# A nanobody against a Tyzzerella polyketide cyclase

Our target is a polyketide cyclase from Tyzzerella sp. An114, or possibly one domain of it. The site lies mostly on beta strands, where hydrophobic side chains are bordered by lysines and polar loops. The structures and effects on binding we discuss all come from computation, and none is measured.

Here is the target: MEKCMSSRICHIFNFNLKDVWNVITDIKSCDWRSDTLHIQITEGGKGFIEYYKNGNVNIFKILEKNKYRYYKLKIINKNFKGIWEGSFYPLKNNRTQIVFSKKIYVEKPIKRFLAKHLWNIRNLQIQYIKDVERRLMEMKCHE

And here is the starting nanobody: QVQLQESGGGLVQAGGSLRLSCAASGNSIGDSFFGWYRQAPGKEREFVAAIIGEEFTLYADSVKGRFTISRDNAKNTVYLQMNSLKPEDTAVYYCASGGLRYWGQGTQVTVSS

Backbone model:
């Protein structure tokens, strides 16, 4: 029996929508990511593999990519299958609100696994947002 | 520490088939991710295929429809079935695991016209 877990995070970047979108949807570079070693583009750009420094791997398939509005990915790794979604909203004064959602489907999980996995998801989302912030700051300084 | 051993390479005529094997041993038994990469002389190493678990496979566009990656979890072995081989498939083929932390020694595949 499959169980679904979800994590939702909202954040406001003090950067315009175009720059935020371009950083988040850039699958060609990962030097700015604290956890990522390499990204391999697959299926002519319809998918990619993220290889992490700790040896973990996520396979992604792009399900939807509505420029500047919405980005939806299927996630496959050794522990789960899932859906990642990102919605992008422009705000006044060159700011951007994002709403990220991750839904995880795990077969026959135990309670301890579910609690640990949800905590790890939230921490990774927070670190990812910090990495995006740092990248945006770097781009602004180099204009 | 993981050790990867490729086998099954060789010389084959265009249109032929080969099956590569990658056996994993050592400390990281049961890794669910395996990838195949290849490197032709004078070129960069390029992605060929990947598998995570038994059900999720990805292929480079240049090999899709001709190559099939599969695995035997009980033997901790990954296979690359290569059909309809072309001279441009000539390369050293490398198996990778542990993300990209562990690599085999490579096995030569040569496809003659």
């Amino acid at each position: 029996m499959e169980k679904c877990m979800s994590s939702r995070i909202c954040h406001i970047f003090n950067f315009n929508l175009k720059d935020v979108w371009n950083v988040i949807t850039d699958i060609k570079s990962c030097d700015w990511r604290s956890d990522t070693l390499h990204i391999q583009i697959t299926e002519g750009g319809k998918g990619f593999i993220e290889y992490y420094k700790n040896g973990n791997v996520n396979i992604f398939k792009i399900l939807e990519k509505n420029k500047y509005r919405y980005y939806k990915l299927k996630i496959i790794n050794k522990n789960f299958k899932g859906i990642w979604e990102g919605s992008f909203y422009p705000l006044k004064n060159n700011r951007t609100q994002i709403v990220f959602s991750k839904k995880i489907y795990v077969e026959k999980p135990i309670k301890r696994f579910l609690a640990k996995h949800l905590w790890n998801i939230r921490n990774l989302q927070i670190q990812y947002i910090k990495d995006v912030e740092r990248r945006l700051m770097e781009m602004k300084c180099h204009e | 520490q993981v050790q990867l051993q490729e086998s099954g390479g060789g010389l084959v005529q265009a249109g032929g088939s080969l099956r590569l094997s990658c056996a994993a041993s050592g400390n990281s038994i049961g890794d669910s991710f395996f990838g195949w990469y290849r490197q032709a002389p004078g070129k960069e190493r390029e992605f060929v295929a990947a598998i995570i678990g038994e059900e999720f496979t990805l292929y480079a566009d240049s090999v899709k429809g001709r190559f099939t990656i599969s695995r035997d979890n009980a033997k901790n072995t990954v296979y690359l079935q290569m059909n309809s081989l072309k001279p441009e498939d000539t390369a050293v083929y490398y198996c990778a695991s542990g993300g990209l932390r562990y690599w085999g020694q490579g096995t030569q595949v040569t496809v003659s016209s």

We number each chain sequentially, without an antibody numbering scheme. At the start, the nanobody's CDR1 lies against target Y51 and V57, CDR2 covers the area around target I59 and I76, and CDR3 runs past target G55. The framework joins in, with Y37 hydrogen-bonded to target Y51 and F47 resting on target Q40, T42 and I49.

Each round edits the best design so far, which we call the reference.

## CDR1 and CDR2 along the strands

We begin with F56->S in CDR2, where the phenylalanine rests on target I76. The variant is predicted to bind worse, so we keep the starting design. No reliable pose emerges, but serine is probably too small and polar to cover the isoleucine as a ring does.

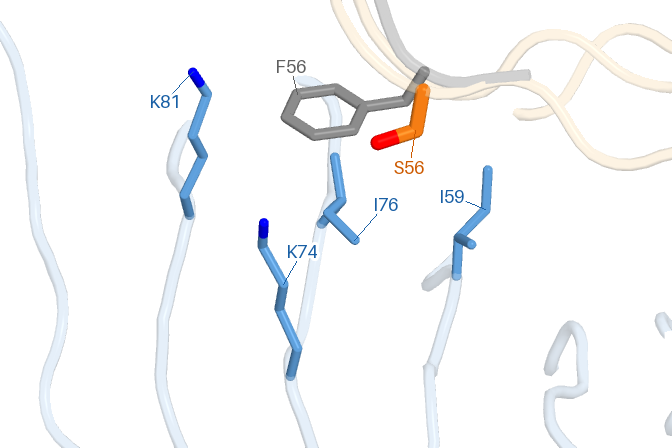
F56->S laid onto the earlier pose, with the old side chain gray, the new one orange, and target I59, K74, I76 and K81 blue. The close-ups each come from a single predicted structure, whose polar contacts are dashed; the text counts only contacts that most of the models share.

Round 2 makes S32->E in CDR1, at a serine that only grazes target K78. Predicted binding is far better, and this becomes the reference. The glutamate lies along K78 and forms a salt bridge with it, while binder R101 gains a hydrogen bond to the backbone of target N54. The likely advantage is a side chain with both the reach and the charge to engage the lysine.

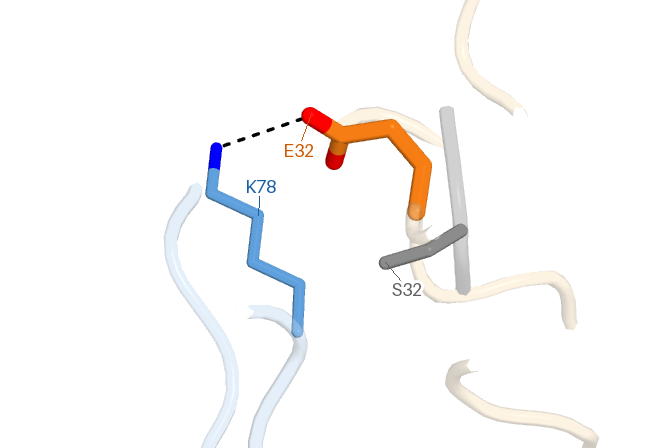
S32->E with target K78.

Round 3 tries F56->Y. In the current reference, the phenylalanine touches target I59, K61 and I76. The tyrosine version is predicted to bind better, and we carry it forward. Its ring still covers both isoleucines, and its hydroxyl hydrogen-bonds to K61. Tyrosine seems to suit a place where a hydrophobic patch ends at a charged residue.

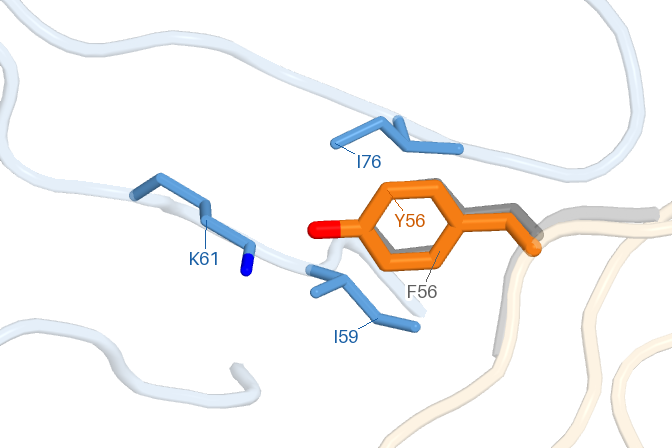
F56->Y with target I59, K61 and I76.

Next comes L58->V in CDR2, where leucine spans target T42, E43, I49 and I59. Predicted binding stays about the same, and the reference keeps leucine. Valine holds on to only T42 and I59. Meanwhile binder F33 reaches target I49, binder I52 reaches target I76, and binder Y59 makes a backbone hydrogen bond with target E43. These gains may offset what the shorter side chain loses.

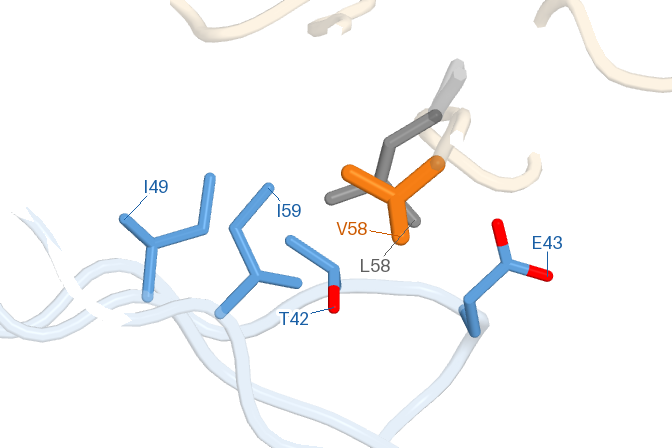
L58->V with target T42, E43, I49 and I59.

## Around target G55, V57 and K78

Round 5 takes us to CDR3 with G98->T, at a glycine in glancing contact with target G55. This design is predicted to bind worse, and we set it aside. Threonine does press against G55, but binder R101 loses its own contact there. Perhaps the added side chain shifts the loop.

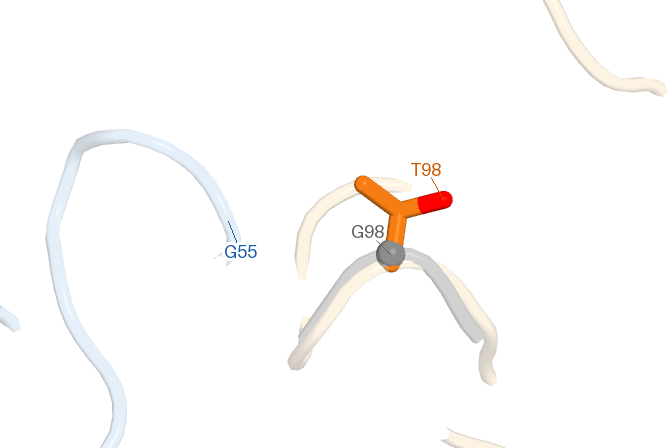
G98->T with target G55.

In round 6, the edit is F33->A, in a CDR1 residue that sits on target Y51 and V57. The prediction is for far worse binding, so phenylalanine stays. Alanine touches only V57. Binder I52 picks up V57 but loses target K78, binder L58 loses target T42, and binder R101 no longer packs against target N54. The ring appears to help seat all three loops.

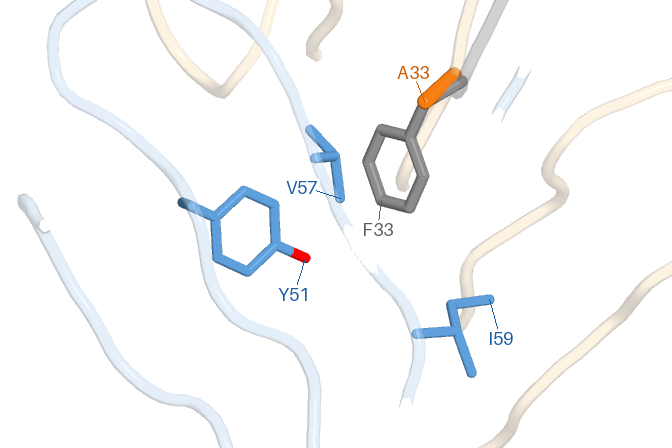
F33->A with target Y51, V57 and I59.

Round 7 is D31->N, at a CDR1 aspartate that forms salt bridges with target K108 and K111. Predicted binding hardly changes, and we retain aspartate. The neutral asparagine gives up those bridges and leans on target K78. That contact may compensate, or the bridges may be worth little, as is common for charge pairs exposed to water.

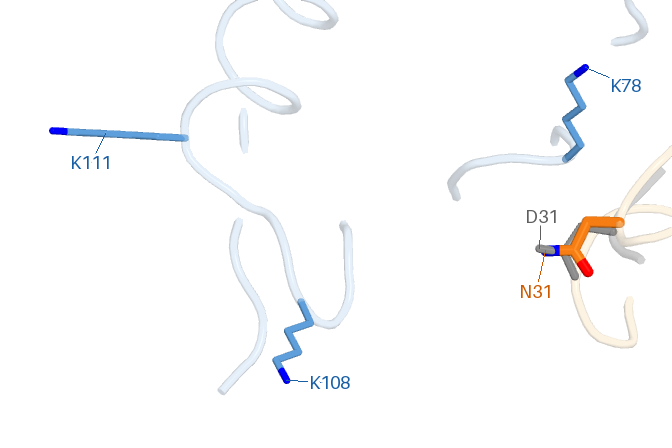
D31->N with target K78, K108 and K111.

Now consider I52->W in CDR2, where isoleucine nestles against target I59, N77 and K78. The variant is predicted to bind far worse and is dropped. With no dependable pose, we can only infer that tryptophan is too bulky for this space.

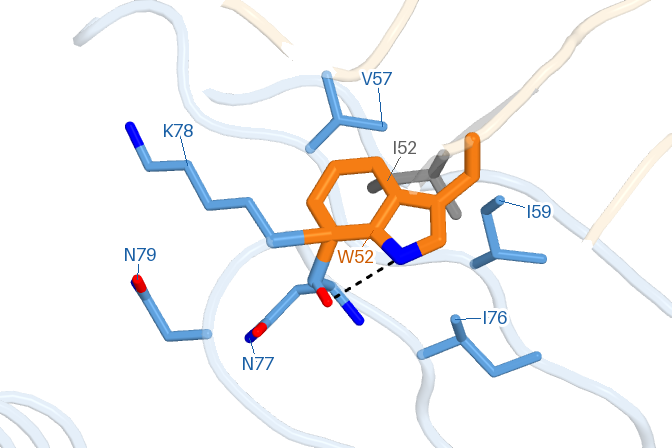
I52->W with target V57, I59, I76, N77, K78 and N79.

Round 9 makes G99->Y in CDR3. This glycine hydrogen-bonds to target G55, backbone to backbone. Far worse binding is predicted, and glycine stays. The complex cannot be modelled with confidence, but such a close approach of two main chains plausibly leaves no room for a ring.

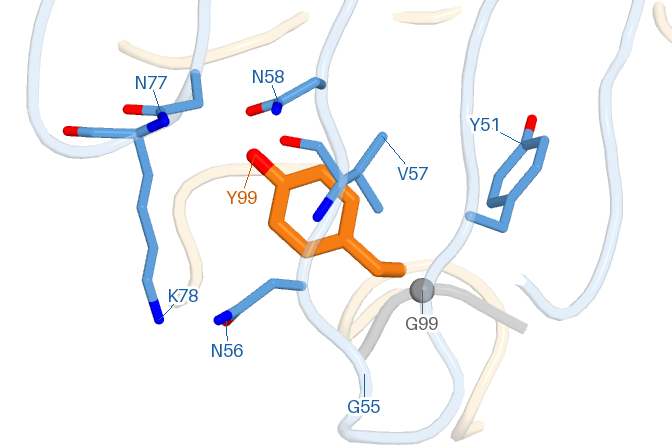
G99->Y laid onto the earlier pose, with target residues including Y51, G55, N56 and V57.

## The CDR2 patch and the CDR3 edge

Round 10 tries I52->D, again replacing the isoleucine that meets target I59, N77 and K78. Predicted binding is far worse, so the reference stands. There is no trustworthy pose. Although K78 is close, aspartate would probably have to shed water beside a hydrophobic surface. Together with the tryptophan result, this suggests a need for a nonpolar side chain of moderate size.

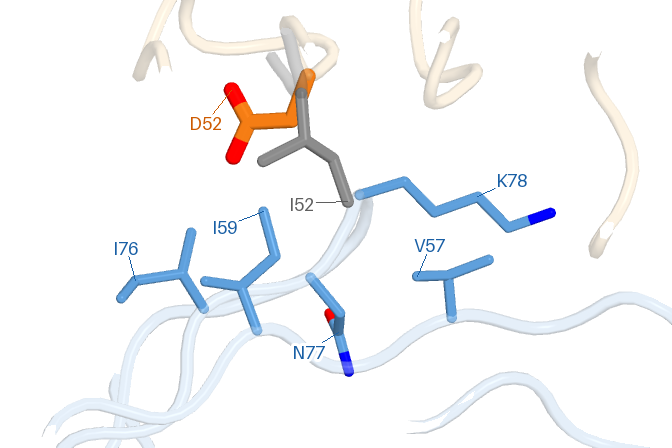
I52->D laid onto the earlier pose, with target V57, I59, I76, N77 and K78.

In round 11 we have Y56->W, at the tyrosine that covers target I59 and I76 and hydrogen-bonds to target K61. Tryptophan is predicted to bind far worse, and we keep tyrosine. The pose is uncertain, but the larger ring may fit poorly, and it has no hydroxyl to offer the lysine.

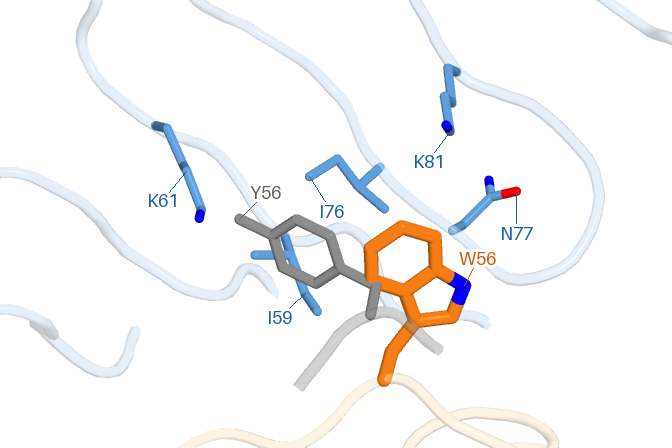
Y56->W with target I59, K61, I76, N77 and K81.

Round 12 is L100->P, at the CDR3 leucine lying against target H38 and Y51. We get far worse predicted binding and leave the leucine in place. No convincing pose appears. Proline has less reach and constrains the backbone, which could disturb the hydrogen bond made by neighboring binder G99.

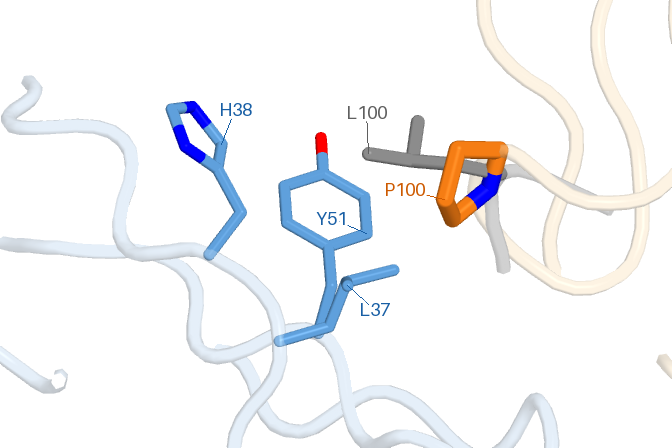
L100->P laid onto the earlier pose, with target L37, H38 and Y51.

Round 13 combines F33->Y and R101->Y. The phenylalanine rests on target Y51 and V57, while the arginine touches target N54 and G55 and hydrogen-bonds to the N54 backbone. The pair is predicted to bind better and becomes our reference. Binder Y33 keeps the old packing and adds a hydrogen bond to target Y51. Binder Y101 lies against target L37, K53 and G55, and hydrogen-bonds to the K53 backbone. Both plausibly profit from combining a ring with a polar tip, though we cannot divide the credit between them.

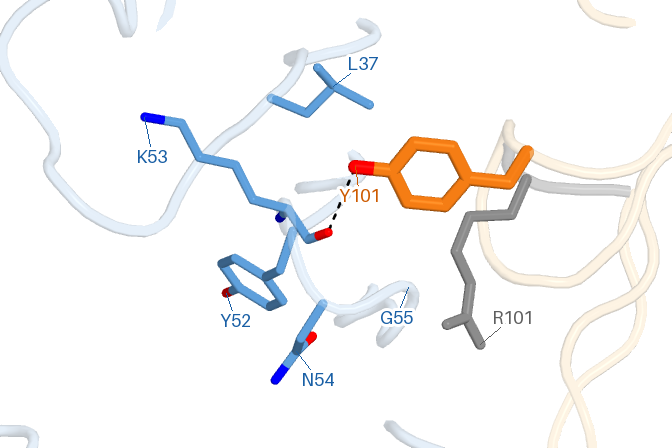
R101->Y with target L37, Y52, K53, N54 and G55.

## The K61 side and the K53 loop of the target

Round 14 makes Y56->F. Here the tyrosine packs against target I59, K61 and I76, with its hydrogen bond to K61. The variant is predicted to bind far worse, so tyrosine remains. Phenylalanine still covers the isoleucines but loses K61 altogether. Since these side chains differ only by a hydroxyl, this supports our reading of round 3, that the link to the lysine matters.

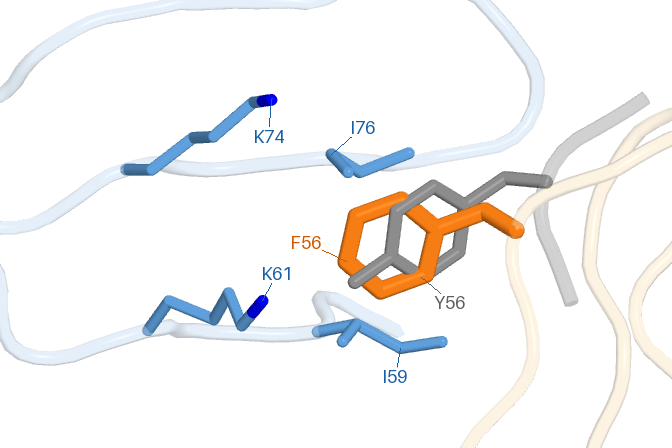
Y56->F with target I59, K61, K74 and I76.

Round 15 tries G98->E, at the glycine that just brushes target G55. Binding is predicted to be far worse, and we discard the edit. We have no reliable pose to inspect. As with threonine, the loop may lack room for the side chain, or may need a backbone shape that glycine adopts more easily.

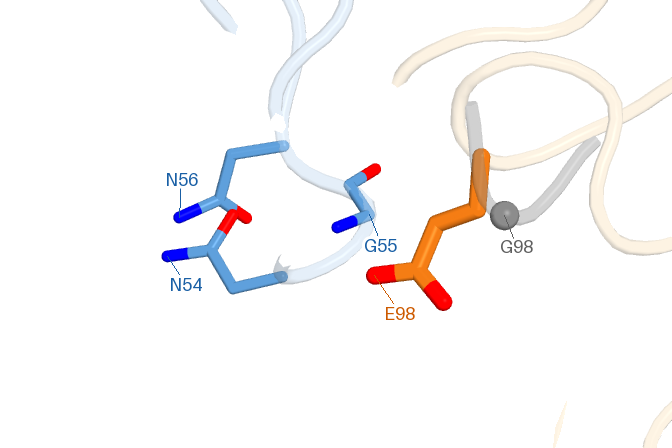
G98->E laid onto the earlier pose, with target N54, G55 and N56.

Round 16 pairs Y56->W with G98->S. The tyrosine contacts target I59, K61 and I76, and the glycine skims target G55. This combination is predicted to bind far worse and is not kept. Its pose is unresolved. Tryptophan alone was enough for a large predicted loss earlier, so we learn little about serine.

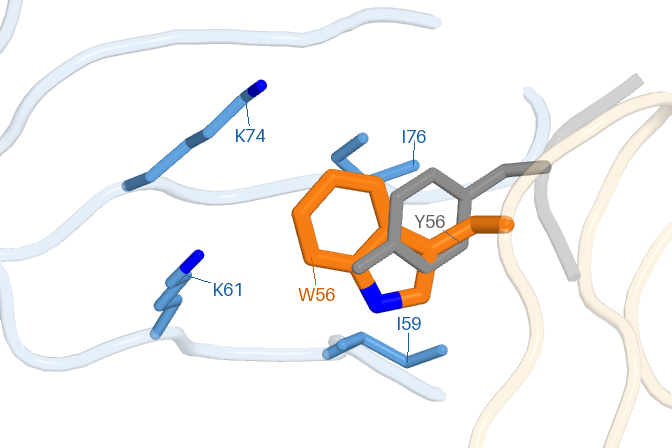
Y56->W with target I59, K61, K74 and I76.

Round 17 revisits L100->P in the current reference, where leucine still meets target H38 and Y51. Once more predicted binding is far worse, with no credible pose, and leucine stays. The new tyrosines evidently do not make up for the lost packing or the stiffer backbone.

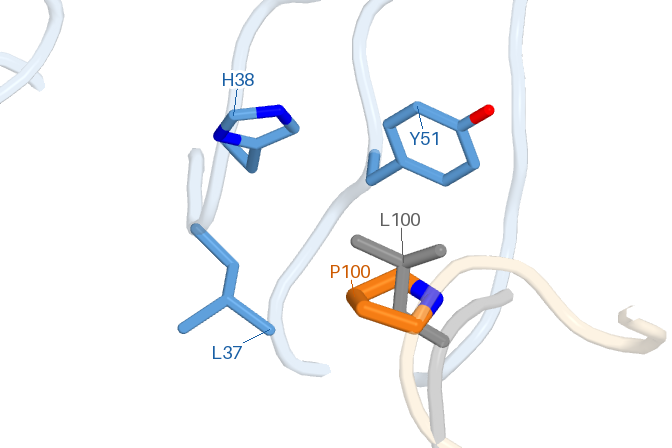
L100->P with target L37, H38 and Y51.

Round 18 joins G98->A with Y101->F. The glycine lightly touches target G55, while the tyrosine lies on target L37, K53 and G55 and hydrogen-bonds to the K53 backbone. The prediction is far worse binding, and the reference is unchanged. No firm pose emerges. The added methyl could crowd the loop, or the missing hydroxyl could cost the hydrogen bond, and this round cannot separate the two.

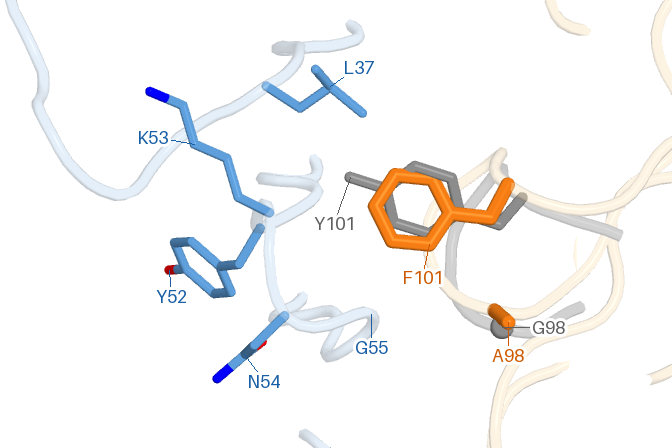
Y101->F and G98->A with target L37, Y52, K53, N54 and G55.

## The interface as a whole

The best design comes from round 13 and carries S32->E, F33->Y, F56->Y and R101->Y. It is predicted to bind far better than the start, and its interface is modelled with confidence.

Its sequence is: QVQLQESGGGLVQAGGSLRLSCAASGNSIGDEYFGWYRQAPGKEREFVAAIIGEEYTLYADSVKGRFTISRDNAKNTVYLQMNSLKPEDTAVYYCASGGLYYWGQGTQVTVSS

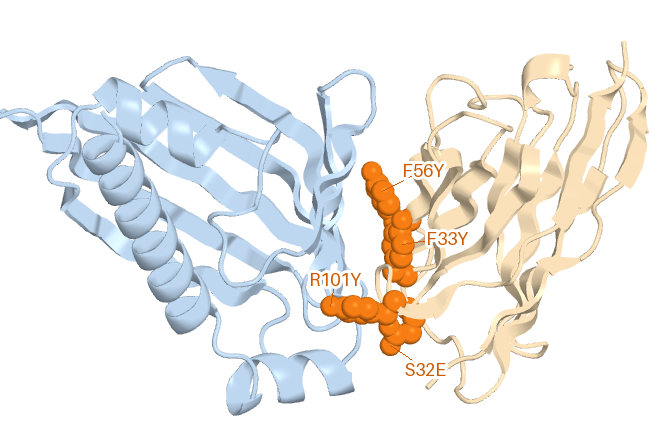
The whole final complex, with the target pale blue, the binder pale orange, and side chains that differ from the start as orange spheres.

So what does this target want? The predictions favor hydrophobic cover over its strands, with polar groups placed to meet their edges. On the binder, that means an aromatic ring at 33 over target Y51 and V57, isoleucine at 52 beside target I59, and leucine at 100 against target H38 and Y51. The clearest polar preferences are glutamate at 32 for target K78 and tyrosine at 56 for target K61. Tyrosines at 33 and 101 are favored as a pair.

Binder positions 31 and 58 look more forgiving, accepting asparagine and valine respectively. Framework Y37 and F47 also contact the target, but are untested.

The predictions favor keeping glycine at binder positions 98 and 99, where CDR3 passes target G55. They argue against alanine at 33, tryptophan or aspartate at 52, proline at 100, and replacing the tyrosine at 56 with a smaller residue, a larger ring or a ring without its hydroxyl.